The starting design is an 86-residue minibinder set against a target annotated as an organic solvent tolerance ABC transporter substrate-binding protein, from Bacteria candidate phyla. It lays its β-strands across a patch of target strands, loops and helices, while one of its loops reaches the helices alongside. Every structure and outcome here is a computed prediction, untested by experiment.

Target: MRALVIALVLVTGATAQTMTPTETIRNQVEQALHTGTAAPSGTPESAEQRRTQIRRAADGLFDFTEMSRRALGRYWAGRSQAERDEFVTLFADLMARAYLGKIDRYAGESITYIAERVDGDLATVDSRVITPKKTEVPIEYRLRRVGDRWAAYDVLIENVSLISTYRSQFDRIIQTSSFAELLRRMRQKEQDALAGPTSR

Starting design: MRKFKLRFKKIDKDFDISDEEFQELVKVLFKEFVKRIKEEGIDEDNVNLVIDVEFKGKKYRILVLRDMTDDPEELHYLAFLRKLPN

Predicted starting complex, target first:
């Protein structure tokens, strides 16, 4: 007459499929932080491993296809699938480096999640980050439901939308030159990032 | 430091500062940006940086982001400028 029945129920019920928007962000950010702080050496192999793990965390946090669509705005519809695929890949690398590439400077668990709002398939999560210089920076995530999960399609730092900022930049290049020129510049920036700063 | 350009964009609509004082503020912010890049070993290609300064008794903040429209010879950054509460 002992309660072994409880253990069997937990095994079948452990696969919860709906994390909240905040839980999704927290889990992905914590995975990135754990990777950045757990690296045992400064070898070239550990730097490559860290870069790969940062990108994996970014893929779990961001909807890069939706971010890319929004960043290209009116120019998205006119792209072939091959052009879209290449842009999404290059943009995802940019976003991962720009947003998560600084995670090794995180001096501790100074991220506070303040509020969450859900409206159907859309959500926002408000957070604050305290930097090593003790500056408090508000960060807002804008998310949408993608299948059974939440993914961010924009990040606002100090109320400045990253996607809107990039859209203005990309729009200017396409208007003054071409989409092909935008891709060429993005390929060059990816190659420069892989080569490191001493190549200049 | 590689060659770079820092362009300022005021965020607040009630940003009341003379053109002369703004040029002085920009010089202060520029010096602080260079200092932070050098002393903190920040990767010039991946700048995402918040800088606070005090200037003539008022507090200011910039968010500095990489401008992807730059060319290989010169890095461009956007500095979103906000006046903080006293």
């Amino acid at each position: 007459m002992r309660a072994l029945v409880i253990a069997l129920v937990l095994v079948t019920g452990a696969t919860a499929q709906t994390m909240t928007p905040t839980e999704t962000i927290r889990n992905q950010v914590e995975q990135a932080l754990h990777t950045g702080t757990a690296a045992p050496s400064g070898t070239p192999e550990s730097a490559e491993q860290r870069r790969t793990q940062i990108r994996r965390a970014a893929d779990g946090l961001f909807d890069f296809t939706e971010m890319s669509r929004r960043a290209l705005g009116r120019y998205w519809a006119g792209r072939s699938q091959a052009e879209r695929d290449e842009f999404v890949t290059l943009f995802a690398d940019l976003m991962a480096r720009a947003y998560l590439g600084k995670i090794d400077r995180y001096a501790g668990e100074s991220i506070t999640y303040i509020a969450e709002r859900v409206d159907g398939d859309l959500a926002t999560v408000d957070s604050r980050v305290i930097t090593p210089k003790k500056t408090e920076v508000p960060i807002e995530y804008r998310l949408r439901r993608v299948g059974d999960r939440w993914a961010a399609y924009d990040v606002l730092i100090e109320n400045v939308s990253l996607i809107s900022t990039y859209r203005s930049q990309f729009d200017r290049i396409i208007q003054t030159s071409s989409f092909a020129e935008l891709l060429r510049r993005m390929r060059q920036k990816e190659q420069d990032a892989l080569a490191g700063p001493t190549s200049r | 430091m590689r060659k770079f350009k820092l362009r300022f964009k005021k965020i607040d609509k009630d940003f009341d500062i003379s053109d002369e004082e703004f040029q002085e503020l920009v010089k202060v912010l520029f010096k602080e940006f260079v200092k932070r890049i050098k002393e903190e070993g920040i990767d010039e290609d991946n700048v995402n940086l918040v800088i606070d300064v005090e200037f003539k008794g008022k507090k200011y903040r910039i968010l500095v982001l990489r401008d992807m429209t730059d060319d290989p010879e010169e890095l461009h950054y956007l500095a979103f400028l906000r006046k903080l509460p006293n």

Mutations always refer to the binder, and each variant is made from, and compared with, the best design so far.

## F80E

Q: F80, on the binder's fourth strand, rests against target V160 and T165. What does F80E do?

A: Predicted affinity is far lower, and no reliable pose emerges. Glutamate probably puts a charge where the target offers a largely nonpolar surface.

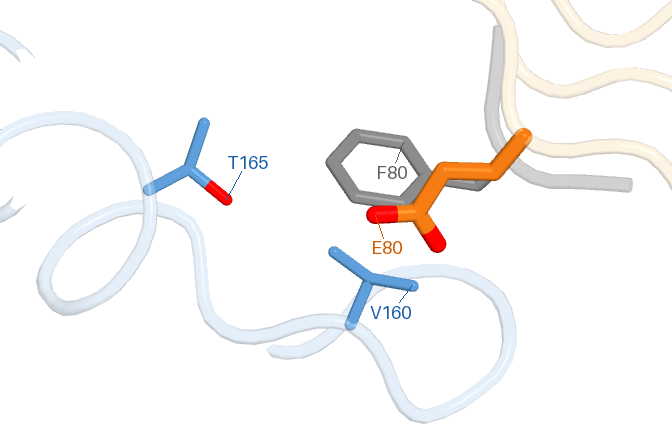
F80E beside target V160 and T165, with the old side chain gray, the new one orange and target residues blue. The close-ups each come from a single predicted structure, whose polar contacts are dashed; the description keeps to bonds found in a majority of the models.

## I11Y

Q: Loop residue I11 only grazes target V160. How does I11Y compare?

A: It ranks about the same. Tyrosine merely brushes target E158 and V160, apparently too peripheral to matter, and binder R82 loses its hydrogen bond to the E158 backbone.

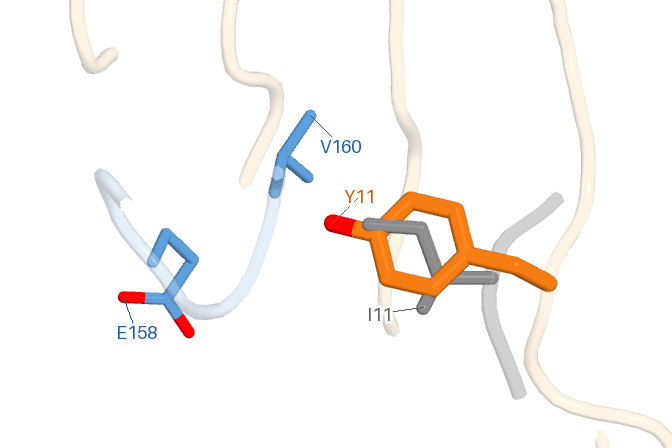
I11Y with target E158 and V160.

## F80V

Q: What happens when F80V replaces the ring lying on target V160 and T165 with a small hydrophobic side chain?

A: The variant is predicted to bind more weakly. Valine keeps V160 but misses T165, suggesting that reach matters as well as nonpolar character.

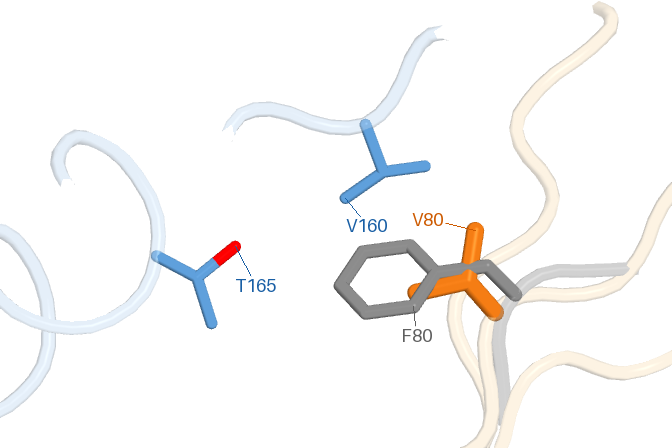
F80V with target V160 and T165.

## L63Q

Q: L63, on the third strand, nestles against target I157 and V160. What follows from L63Q?

A: By the model, it is far less likely to bind, with no dependable pose. A polar amide likely pays to shed water and finds little compensation between these hydrocarbon side chains.

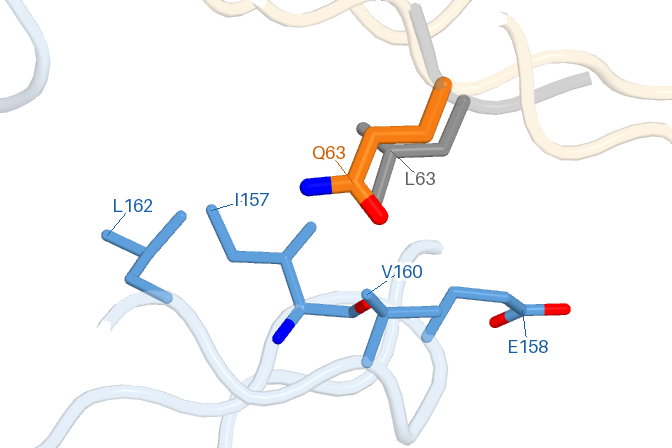
L63Q with target I157, E158, V160 and L162.

## R61H

Q: R61, on the same strand, hydrogen-bonds to the target's E136 backbone and lies along E158, forming a salt bridge. How does R61H fare?

A: It ranks far lower. Histidine still touches E158 and hydrogen-bonds to it, but the salt bridge and E136 bond disappear, as does binder R82's bond to the E158 backbone. A new bond from binder D52 to target T135 does not make up the loss. Histidine is probably too short and too weakly charged.

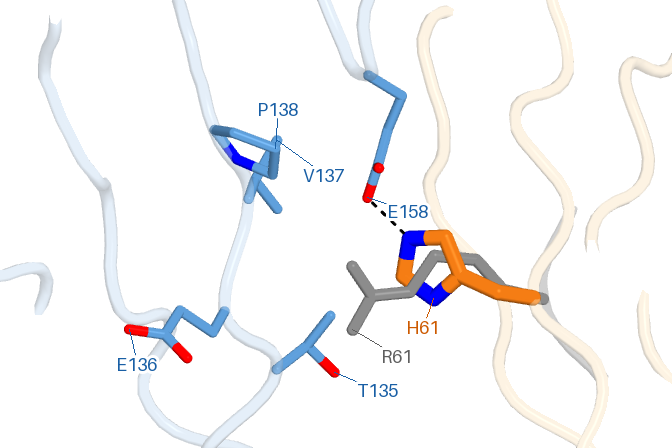
R61H with target T135, E136, V137, P138 and E158.

## L63M

Q: What if L63M puts methionine in leucine's place against target I157 and V160?

A: Predicted affinity is essentially unchanged. Methionine keeps both contacts, so this spot seems to need hydrophobic character more than leucine's exact shape.

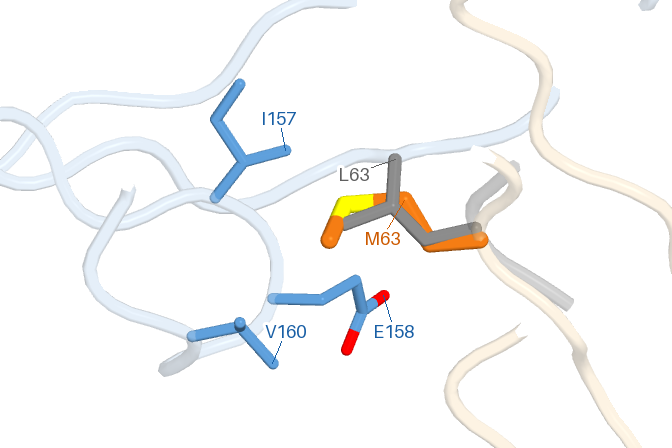
L63M with target I157, E158 and V160.

## I42D

Q: I42 sits in a loop, just within reach of target R105. What is the effect of I42D?

A: The ranking hardly moves. Aspartate finds no lasting partner, and although binder D45 gains a salt bridge to target R97, no benefit shows.

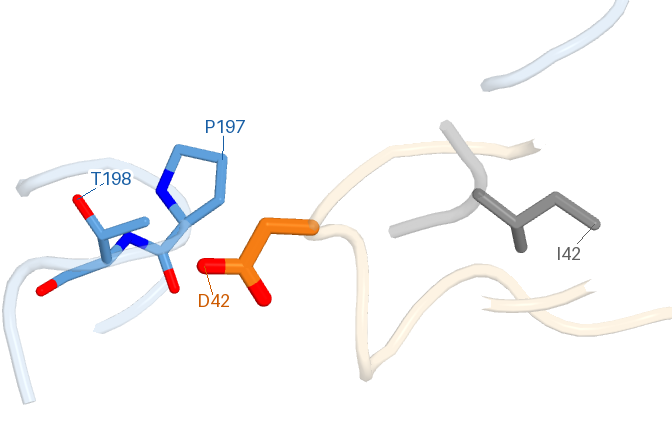
I42D near target P197 and T198, with the old binder laid onto the new pose.

## N48M

Q: N48, on the second strand, makes glancing contact with target A98, K102 and I157. What does N48M bring?

A: It is predicted to strengthen binding, and becomes the best design so far. Methionine settles against target A98, Y99, Y106, I157 and L162, and a backbone hydrogen bond to Y106 appears. The long nonpolar side chain likely fills a hydrophobic hollow that asparagine left underused.

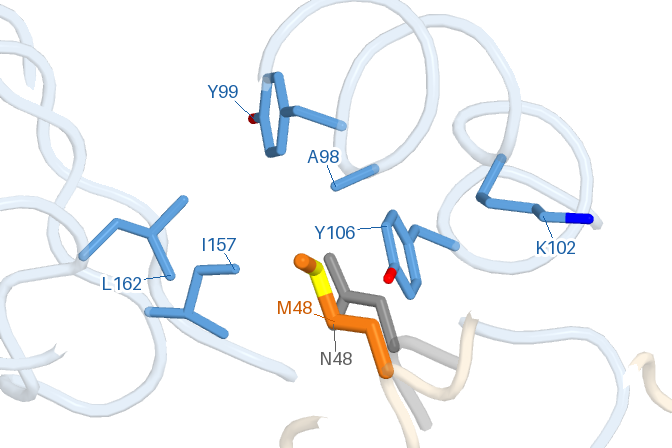
N48M with target A98, Y99, K102, Y106, I157 and L162.

## F80V alongside M48

Q: With M48 in place, F80 still covers target V160 and T165. How does F80V do now?

A: Predicted affinity is again lower. Valine once more reaches only V160, so the added packing at M48 does not seem to make the ring dispensable.

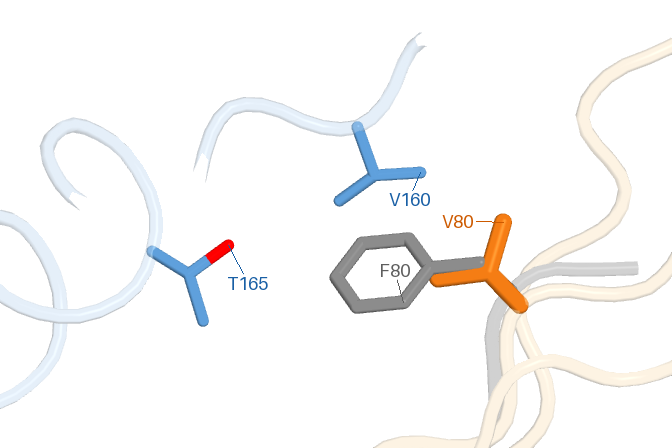
F80V with target V160 and T165.

## L63E

Q: L63E brings a carboxylate to the leucine's position on target I157 and V160. What results?

A: The variant is predicted to bind far more weakly, and the model cannot place it confidently. Together with glutamine and methionine, this suggests that the patch accepts nonpolar side chains and resists polar ones, charged or neutral.

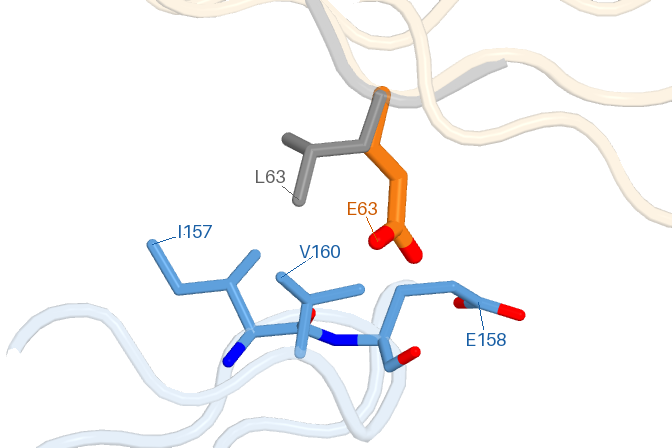
L63E with target I157, E158 and V160, the variant laid onto the earlier design's pose.

## T69D

Q: Loop residue T69 now leans on target Q169 and R172. What does T69D change?

A: It ranks higher and is carried forward with M48. Aspartate forms salt bridges with target R172 and R185 and touches I173. Charge pairing with these arginines is the likely gain, though binder D43, M68 and L78 also pick up contacts with target P197, M186 and Q169, respectively.

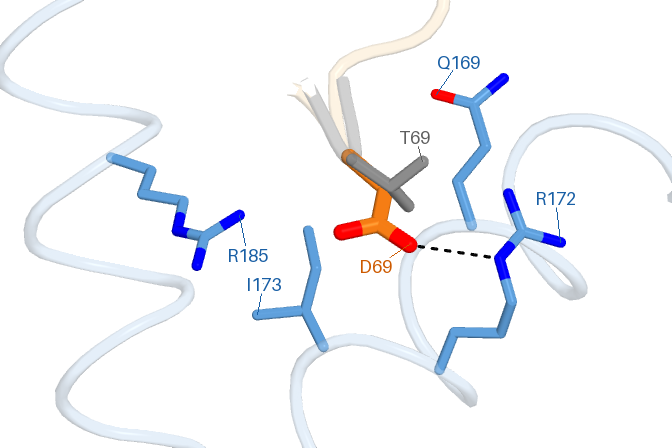
T69D with target Q169, R172, I173 and R185.

## N46D

Q: N46, in a loop, hydrogen-bonds to the target's R97 backbone and touches K102. How does N46D compare?

A: Predicted binding holds level, and N46 stays. Aspartate trades those contacts for packing and a salt bridge with R97, plausibly an even exchange.

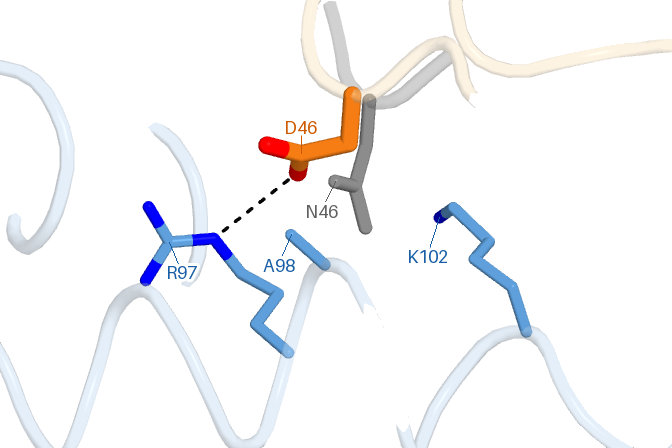
N46D with target R97, A98 and K102.

## R66Y

Q: R66, on the third strand, sits close to target K189, another positive charge. What comes of R66Y?

A: It ranks about the same. Tyrosine lies against K189 and hydrogen-bonds to it, and a backbone bond to target Q169 forms. Lost packing may offset this: binder M68, L78 and F80 slip off target F170, Q169 and T165, respectively.

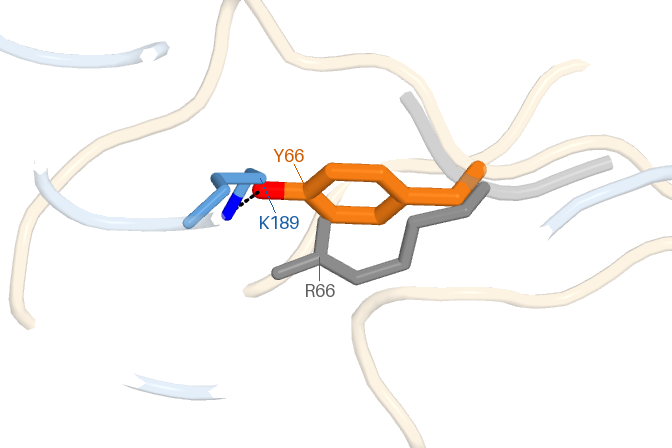
R66Y with target K189.

## E40D

Q: E40, in the binder's first helix, forms a salt bridge with target K133. What does shortening it with E40D do?

A: Predicted affinity barely shifts. Aspartate loses the bridge and only skims target R105, so that pairing probably contributes little.

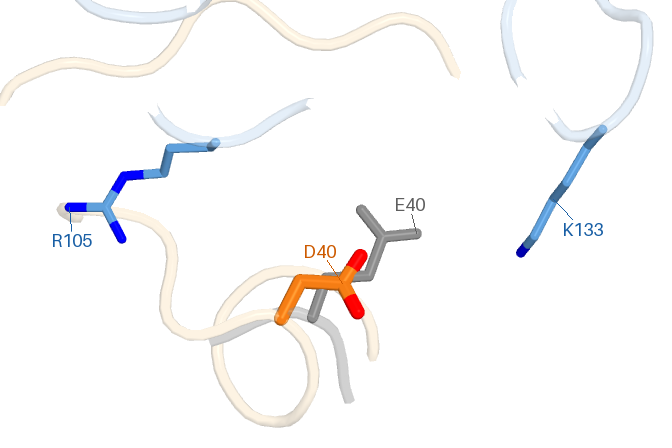
E40D with target R105 and K133.

## L78A

Q: L78, on the fourth strand, touches target Q169. How does L78A fare?

A: By the model, it is about as likely to bind. Alanine makes no consistent contact, suggesting that leucine gains little from this polar neighbor.

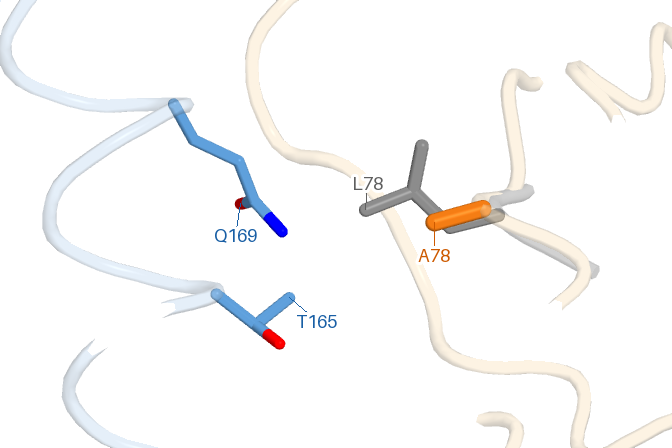
L78A with target T165 and Q169.

## R61K

Q: R61 still holds the target's E136 backbone and E158. What happens with R61K?

A: The two rank similarly. Lysine preserves the hydrogen bond, packing and salt bridge. Set beside histidine, this points to length and positive charge as the requirement.

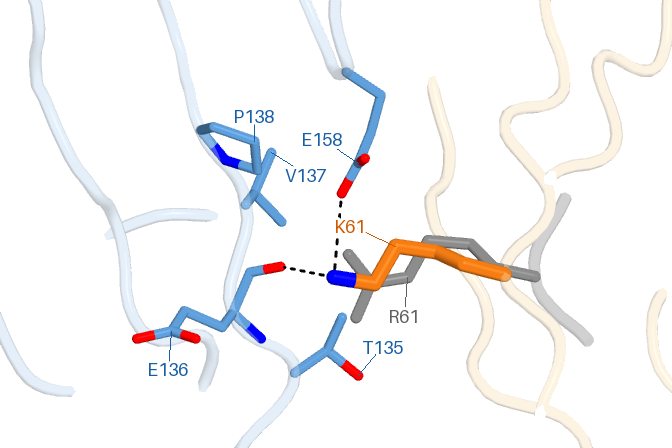
R61K with target T135, E136, V137, P138 and E158.

## R2Q

Q: R2, in the binder's N-terminal loop, lies near the like charge of target R200. What does R2Q do?

A: Predicted binding is much the same. Glutamine has no stable contact, and any repulsion it removes was probably weak.

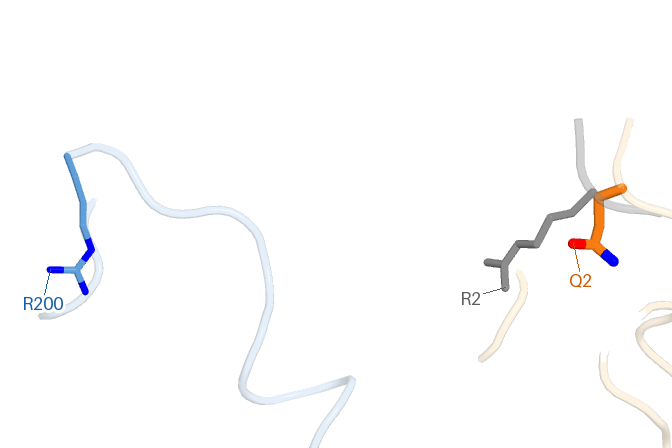
R2Q with target R200.

## What this target wants

The best design overall is N48M/T69D, which ranks far higher than the start and has a confidently predicted interface.

Final design: MRKFKLRFKKIDKDFDISDEEFQELVKVLFKEFVKRIKEEGIDEDNVMLVIDVEFKGKKYRILVLRDMDDDPEELHYLAFLRKLPN

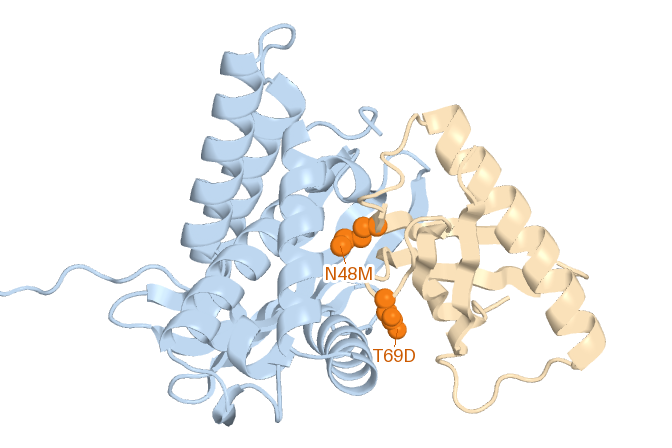
The final complex, with the target pale blue, the binder pale orange and the N48M/T69D side chains as orange spheres.

The predictions favor a hydrophobic center on the binder's strands: methionine at 48 against target A98, Y99, I157 and L162, leucine or methionine at 63 on I157 and V160, and a large nonpolar residue such as phenylalanine at 80 over V160 and T165. Around it, they favor matched charges: arginine or lysine at 61 for target E158 and the E136 backbone, and aspartate at 69 for R172 and R185.

They argue against polar residues at 63, glutamate or the smaller valine at 80, and histidine at 61. The mutations tried at binder positions 2, 11, 40, 42, 46, 66 and 78 make little predicted difference, even when they add a salt bridge or remove a like-charge pair.